The target is CheY from Cyanobacteriota, a response regulator of the kind used in bacterial chemotaxis signaling.

Target sequence: MKQVLVVEDCRTEQTMIVSILEKLGHQAHVAETAEKAMEWLATHQPPDLIVLDIVMPGANGFELCREVRANSLLKTVPIIFCSSKDQDFDRFWALRQGGNAYITKPFEPEDLIETINEYLPPLPQ

The starting design, a three-helix minibinder of 64 residues: GPLTPREQRIKATREAFAPKSRAQKEQLLSQAEDYHAEIRREGTSSPEFVDAVQDIINILRDLL

Folding the sequences together gives this model.
């Protein structure tokens, strides 16, 4: 069982991502803003993975990623972007901030599952 | 002497962009300019973050 932080302000998308994580045997914590995500990160052990939307009220997901990478305790935590922003610049900029993967919405659940398993490999059966 | 973190990011970005085609660089520049305008309009990004996007724009203009 791994701990995953999900940073997403849309309730429907939160529920879908959490459902996928739970089916994979992981625990999820949802933060609706970058500020709430940083508060949670400051008061808990580092998560095993962050799933991060870019478009949110306040600070965006690019800025949150940059802040996570600047924190020495968090700088190696895998970050998967999952966002409706779909331009080549958006993908470049996400990875430059330190993101590990980028999934555009709408996505097939299988694509998110495969990407999560790359960073949180399932235990051998 | 060793490069600062910002200088390292500029160097790495230049190296990543240099082999791209002119059409690819022009598209990236247009998108970066649109993003830069967006974050300035929203007013929620730190000055350092806005400057980092401006660095990308400057690199692409220099390579073109």
């Amino acid at each position: 069982m791994k701990q995953v932080l999900v940073v997403e302000d849309c309730r429907t998308e939160q529920t879908m991502i959490v459902s996928i994580l739970e089916k994979l045997g992981h625990q999820a914590h949802v933060a609706e803003t970058a500020e709430k995500a940083m508060e949670w990160l400051a008061t808990h052990q580092p998560p095993d993975l962050i799933v991060l939307d870019i478009v949110m009220p306040g600070a965006n997901g690019f800025e949150l990623c940059r802040e996570v990478r600047a924190n020495s305790l968090l700088k190696t935590v895998p970050i998967i972007f999952c966002s409706s922003k779909d331009q080549d610049f958006d993908r470049f900029w996400a990875l430059r901030q330190g993101g590990n993967a980028y999934i555009t919405k709408p996505f097939e659940p299988e694509d998110l599952i495969e990407t999560i398993n790359e960073y949180l490999p399932p235990l051998p059966q | 002497g060793p490069l600062t973190p910002r200088e390292q990011r500029i160097k790495a970005t230049r190296e990543a962009f240099a082999p791209k085609s002119r059409a690819q660089k022009e598209q990236l520049l247009s998108q970066a300019e649109d993003y830069h305008a967006e974050i300035r309009r929203e007013g929620t990004s730190s000055p350092e973050f806005v400057d980092a996007v401006q660095d990308i724009i400057n690199i692409l203009r220099d390579l073109l």

The site on the target is mostly helical. It presents the aromatic side chains F62, F89, F92 and W93, along with charged E63, R66, D88 and R96 and polar Q97. Loops contribute G58, N60, K85 and Q87.

Every structure here is predicted, and every binding outcome is inferred from those structures rather than measured. Each candidate makes one or two swaps in the binder and is compared with the best design so far, on which it is built.

## Candidate 1: A12E/I56L

Binder A12, in helix 1, has no steady target contact, while I56, in helix 3, rests against target F92 and W93. The pair of swaps ranks better, and both are carried forward. L56 also reaches target F89, E12 grazes target R96, and binder A16 and K20 now meet target F92. Better packing or charge pairing may be responsible, but neither swap is tested alone.

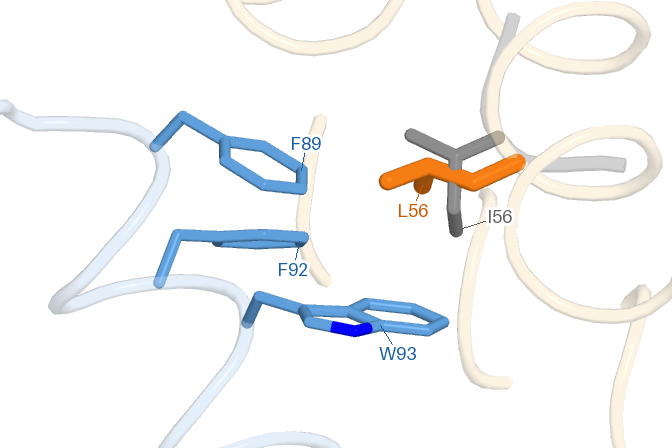
I56L, with the old side chain in gray, the new one in orange, and target F89, F92 and W93 in blue. These views use one predicted model apiece and draw its polar contacts as dashes; the text goes by what most predictions agree on, which may be fewer bonds.

## Candidate 2: L56F

Binder L56 lies against target F89, F92 and W93. With phenylalanine here, the design is far less likely to bind, by the model, so leucine stays. The ring meets the same residues, but binder A16 and K20 lose contact with target F92. Its bulk probably disturbs the neighboring packing.

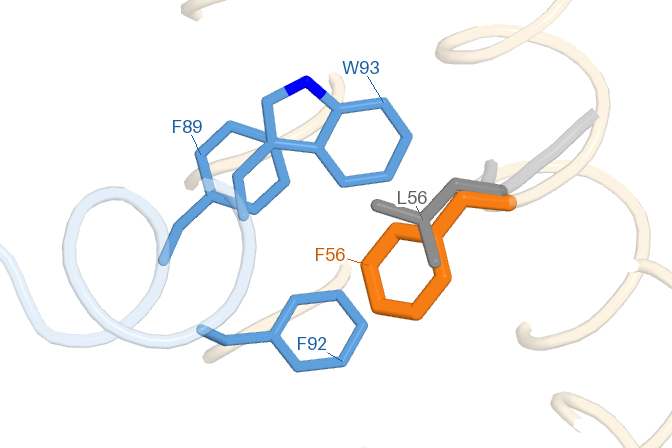
L56F beside target F89, F92 and W93.

## Candidate 3: E48V

Binder E48, in helix 3, makes only glancing contact with target R66. Valine proves far inferior by the score and is dropped. It still brushes the arginine, while binder A16 and K20 come away from target F92. Losing a negative charge near arginine may cost more than the light contact suggests, and valine also tends to suit helices poorly.

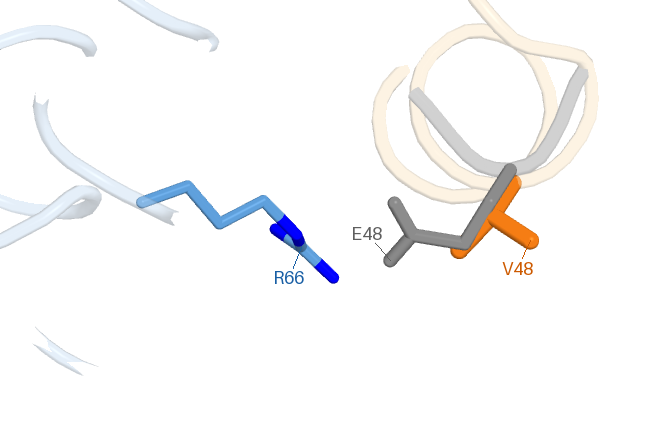
E48V beside target R66.

## Candidate 4: Y35S

Binder Y35, in helix 2, hydrogen-bonds to target N60 and leans on target F62 and F89. The serine variant ranks far worse, and tyrosine remains. The model cannot place this binder reliably, so there are no new contacts to read. Serine is probably too small to fill the space beside the target's rings.

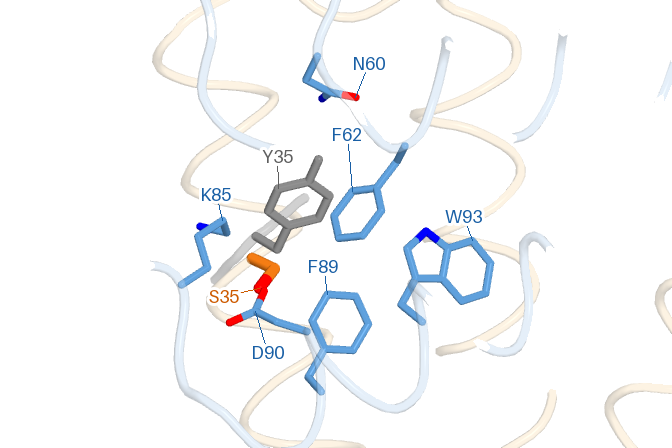
Y35S with target N60, F62, K85, F89, D90 and W93.

## Candidate 5: A32Q/V53A

Binder A32, in helix 2, touches target F89, and binder V53, in helix 3, touches target W93. By the model, the double swap is much less likely to bind, and neither change is kept. No dependable arrangement of the complex emerges. Glutamine could crowd a tight spot, or alanine could leave a hollow, but the effects cannot be separated.

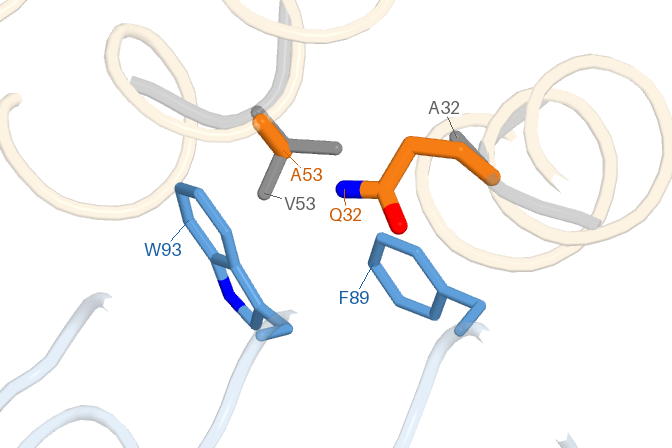
A32Q/V53A laid onto the earlier design's pose, with target F89 and W93.

## Candidate 6: R9E

Binder R9, in helix 1, skims target R96, and in the starting design it sits close to target R66. Reversing its charge gives a design that is superior by the score and becomes the best design so far. E9 forms a salt bridge with target R66, although binder S45 loses its hydrogen bond to target E63. The likely gain is that attraction replaces repulsion between arginines.

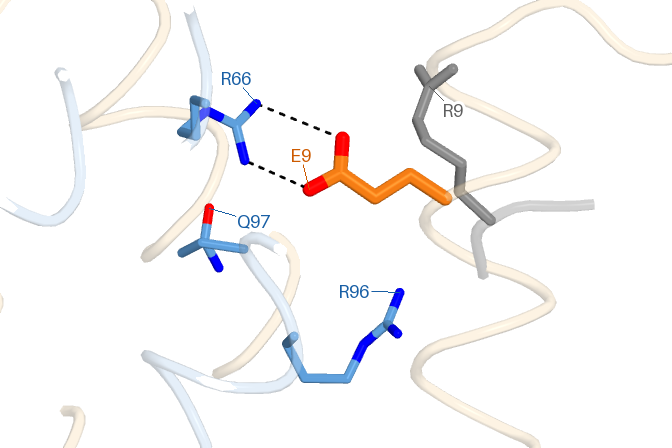
R9E with target R66, R96 and Q97.

## Candidate 7: Q31L

Binder Q31, in helix 2, contacts target Q87 and F89 and hydrogen-bonds to the latter's backbone. Leucine ranks much worse and is set aside. It retains only the packing against target F89. Binder A16 and K20 also lose target F92, and binder L28 loses target D88. The glutamine amide probably helps position the binder through a bond that a hydrocarbon side chain cannot make.

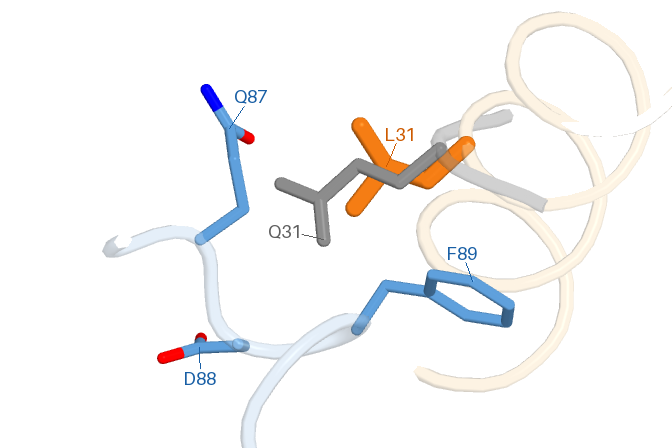
Q31L beside target Q87, D88 and F89.

## Candidate 8: A52W

Binder A52, in helix 3, sits against target W93. By the score, tryptophan is far inferior, so alanine stays. The new ring touches target R66 as well as W93, so the contacts alone do not explain the drop. The space may simply be too tight for so large a residue.

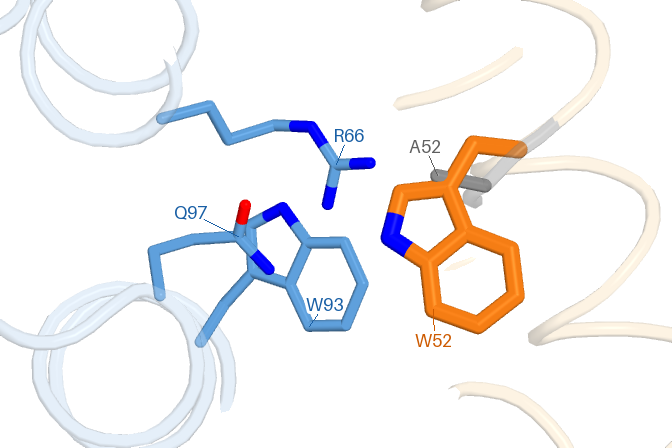
A52W with target R66, W93 and Q97.

## Candidate 9: F17I

Binder F17, in helix 1, rests on target F92. Isoleucine makes the design more likely to bind, by the model, and is carried forward. I17 keeps that contact, binder L28 now reaches the same ring, and binder S45 regains its hydrogen bond to target E63. A smaller hydrophobic residue may let the surfaces settle together.

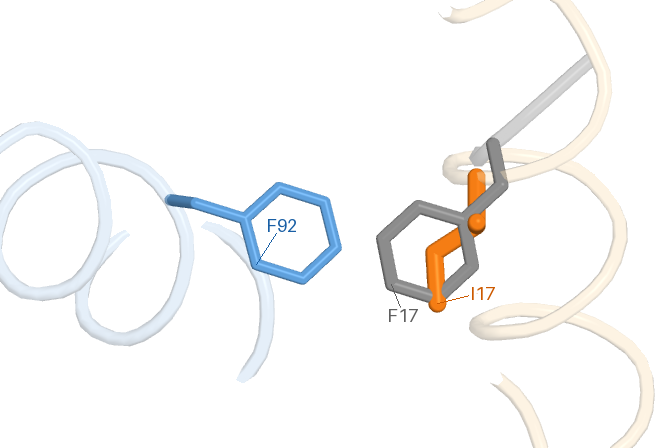
F17I beside target F92.

## Candidate 10: L28E

Binder L28, in helix 2, lies across target D88, F89 and F92. The glutamate variant ranks far worse and is discarded. Its position on the target is uncertain. Plausibly, a carboxylate is poorly tolerated against aromatic rings and is also repelled by target D88.

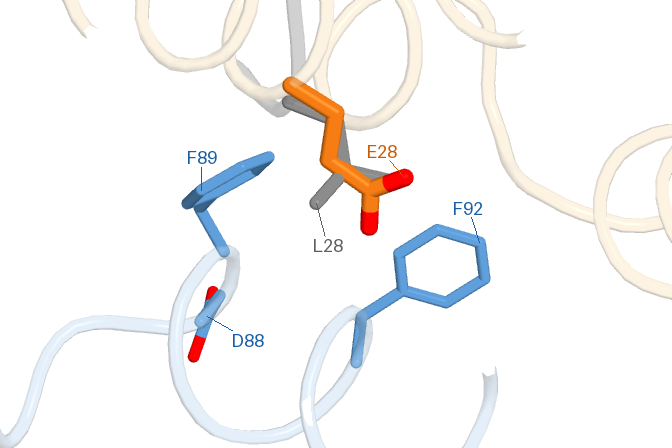
L28E with target D88, F89 and F92.

## Candidate 11: A16Y/S45K

Binder A16, in helix 1, touches target F92, while S45, in a binder loop, hydrogen-bonds to target E63. Together the swaps are far inferior by the score, and both are dropped. Y16 adds contact with target R96, but K45 touches target E63 without a hydrogen bond. Binder S46 loses its backbone hydrogen bond to that glutamate, and binder F49 loses target W93. Either larger residue could be shifting the interface.

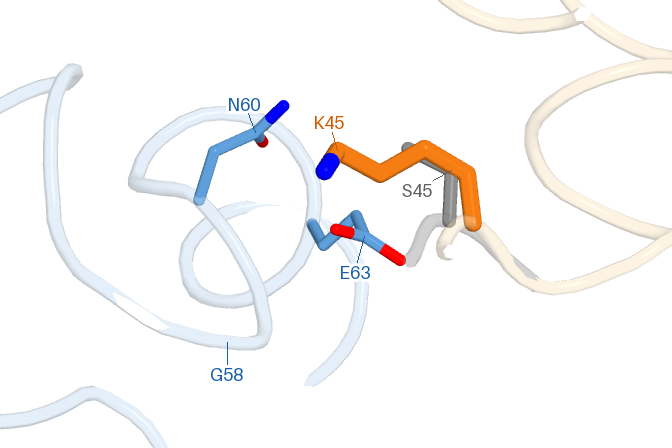
S45K with target G58, N60 and E63.

## Candidate 12: F49I

Binder F49, in helix 3, spans target F62, E63, R66 and W93. This candidate is less likely to bind, by the model, so phenylalanine stays. I49 still meets target E63 and R66 but misses both aromatic partners. The shorter, branched side chain apparently lacks the ring's reach.

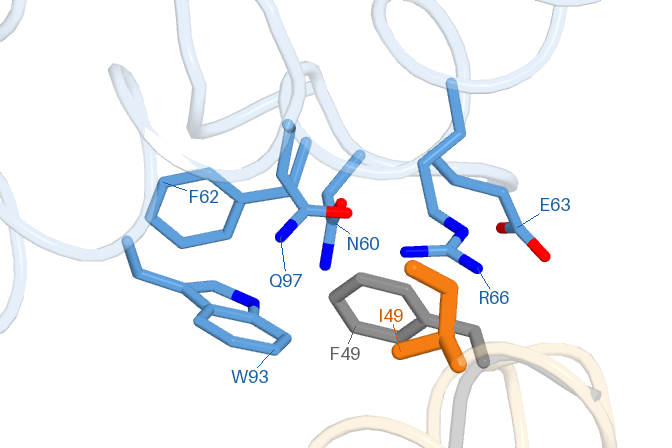
F49I with target N60, F62, E63, R66, W93 and Q97.

## Candidate 13: I17L/L56M

In the best design so far, binder I17 touches target F92, and binder L56 touches target F89 and W93. The candidate ranks about the same and is not adopted. Both new residues keep those contacts. Target F92 gains binder M56 and T13 as neighbors but loses binder L28. These conservative swaps seem to redistribute hydrophobic packing with little net effect.

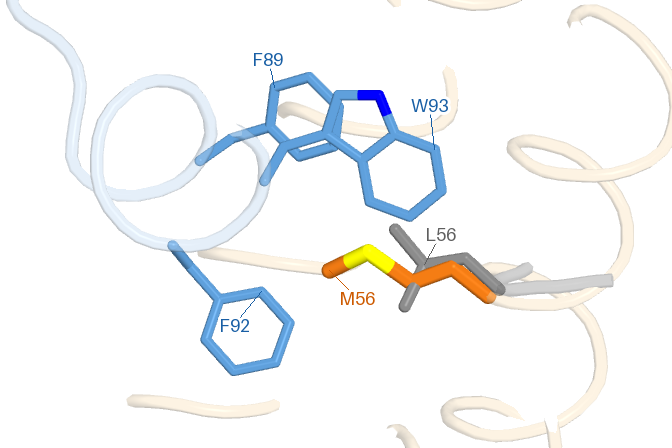
L56M beside target F89, F92 and W93.

## Candidate 14: Y35K

Binder Y35 offers a hydrogen bond to target N60 and a ring to target F62 and F89. Lysine is inferior by the score and is not kept. K35 holds on to target F89 and forms a salt bridge with target D90, while binder Q31 gains a hydrogen bond to the backbone of target D88. However, the lysine loses target N60 and F62 and approaches the target's positive K85, costs that probably outweigh the new bonds.

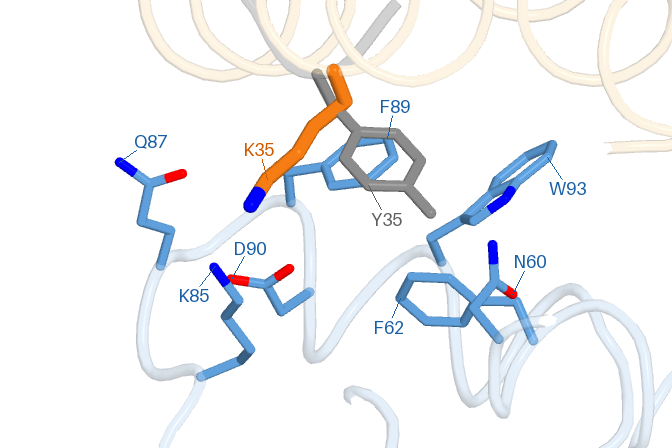
Y35K with target N60, F62, K85, Q87, F89, D90 and W93.

## Candidate 15: T44S/V50M

The binder's loop residue T44 lightly touches target G58 and E63, and its V50, in helix 3, has no consistent target partner. By the model, this pair is about as likely to bind, and the best design so far stands. Each replacement behaves like its predecessor, though binder S45 loses its hydrogen bond to target E63. Both swapped positions appear peripheral.

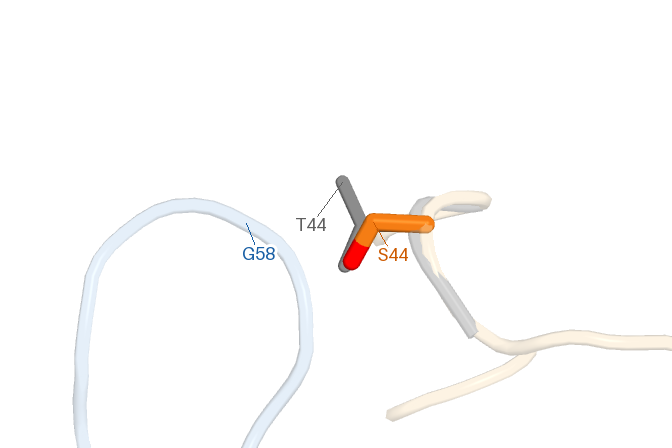
T44S beside target G58.

## Candidate 16: T44H/S45H

Binder T44 grazes target G58 and E63, and its neighbor S45 hydrogen-bonds to that glutamate. Two histidines leave the design roughly level by the score, and neither is carried forward. H44 settles against target G58, and H45 both touches and hydrogen-bonds to target E63. Binder F49 loses target W93, which may offset the closer loop contacts.

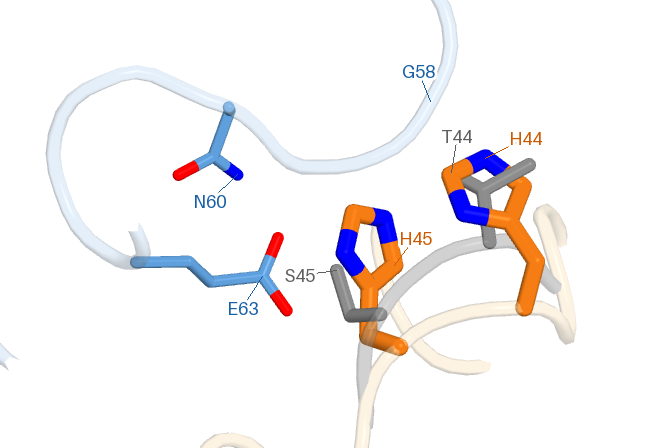
T44H/S45H with target G58, N60 and E63.

## Candidate 17: Y35F

This swap removes the hydroxyl from binder Y35, which hydrogen-bonds to target N60 and lies against target F62 and F89. The ranking is essentially unchanged, and tyrosine is retained. F35 gives up the hydrogen bond but keeps both aromatic contacts. Alongside the serine and lysine results, this suggests that the ring matters more than the hydroxyl.

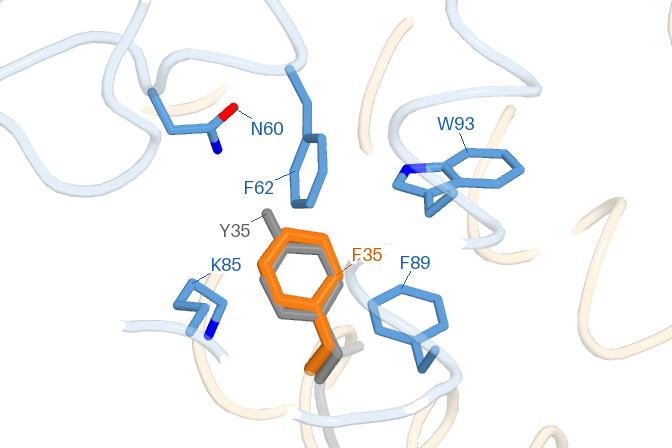
Y35F with target N60, F62, K85, F89 and W93.

## Candidate 18: E9L/Y35I

Binder E9 pairs with target R66, while binder Y35 engages target N60, F62 and F89. The result is far less likely to bind, by the model, and both swaps are rejected. The prediction yields no trustworthy placement. Removing the charge and the ring could each hurt, as earlier candidates suggest, but their shares are unknown.

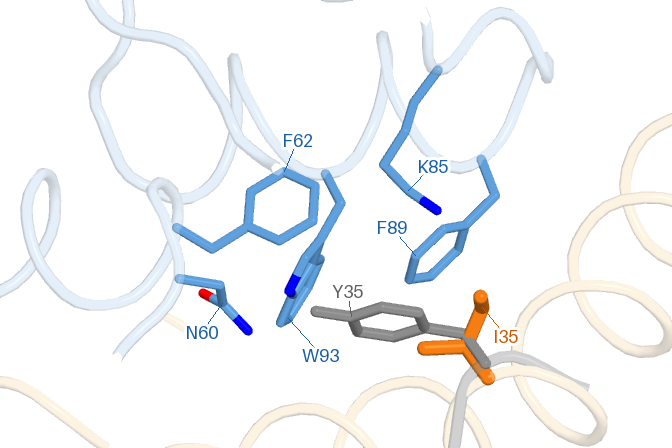
Y35I with target N60, F62, K85, F89 and W93.

## The design and its interface

The best design overall is candidate 9, which carries R9E/A12E/F17I/I56L and ranks far better than the start. Its interface is predicted with confidence.

Final sequence: GPLTPREQEIKETREAIAPKSRAQKEQLLSQAEDYHAEIRREGTSSPEFVDAVQDLINILRDLL

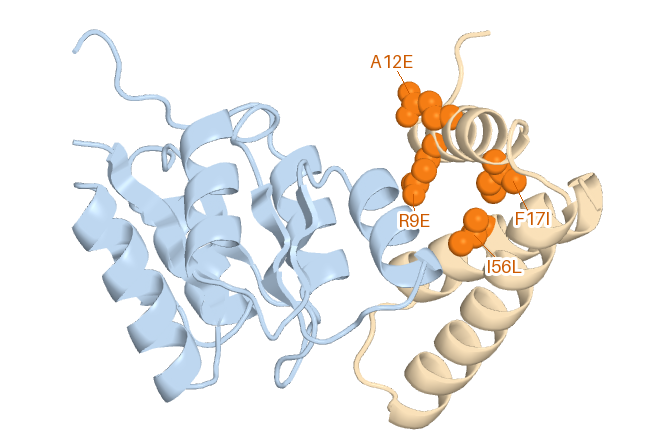
The whole final complex, with the target in pale blue, the binder in pale orange, and side chains that differ from the start as orange spheres.

The predictions favor a closely fitted hydrophobic surface over target F62, F89, F92 and W93. On the binder, that means aromatic rings at 35 and 49, leucine at 28, and medium-sized, nonaromatic hydrophobic residues at 17 and 56. Alanine suits 52. Binder A32 and V53 complete the surface, although they are tested only together.

Around this core, the predictions favor polar partners: binder Q31 for the backbone of target F89, and glutamates at 9 and 48, which both form salt bridges with target R66 in the final model. Binder E12 and T13 bond to target R96, and binder S45 and the S46 backbone to target E63, though their individual contributions are not isolated. Binder positions 44 and 50 appear tolerant.

The predictions disfavor large rings at binder positions 52 and 56, a positive charge at 9, a negative charge at 28, and the loss of the amide at 31, the acid at 48, or the rings at 35 and 49.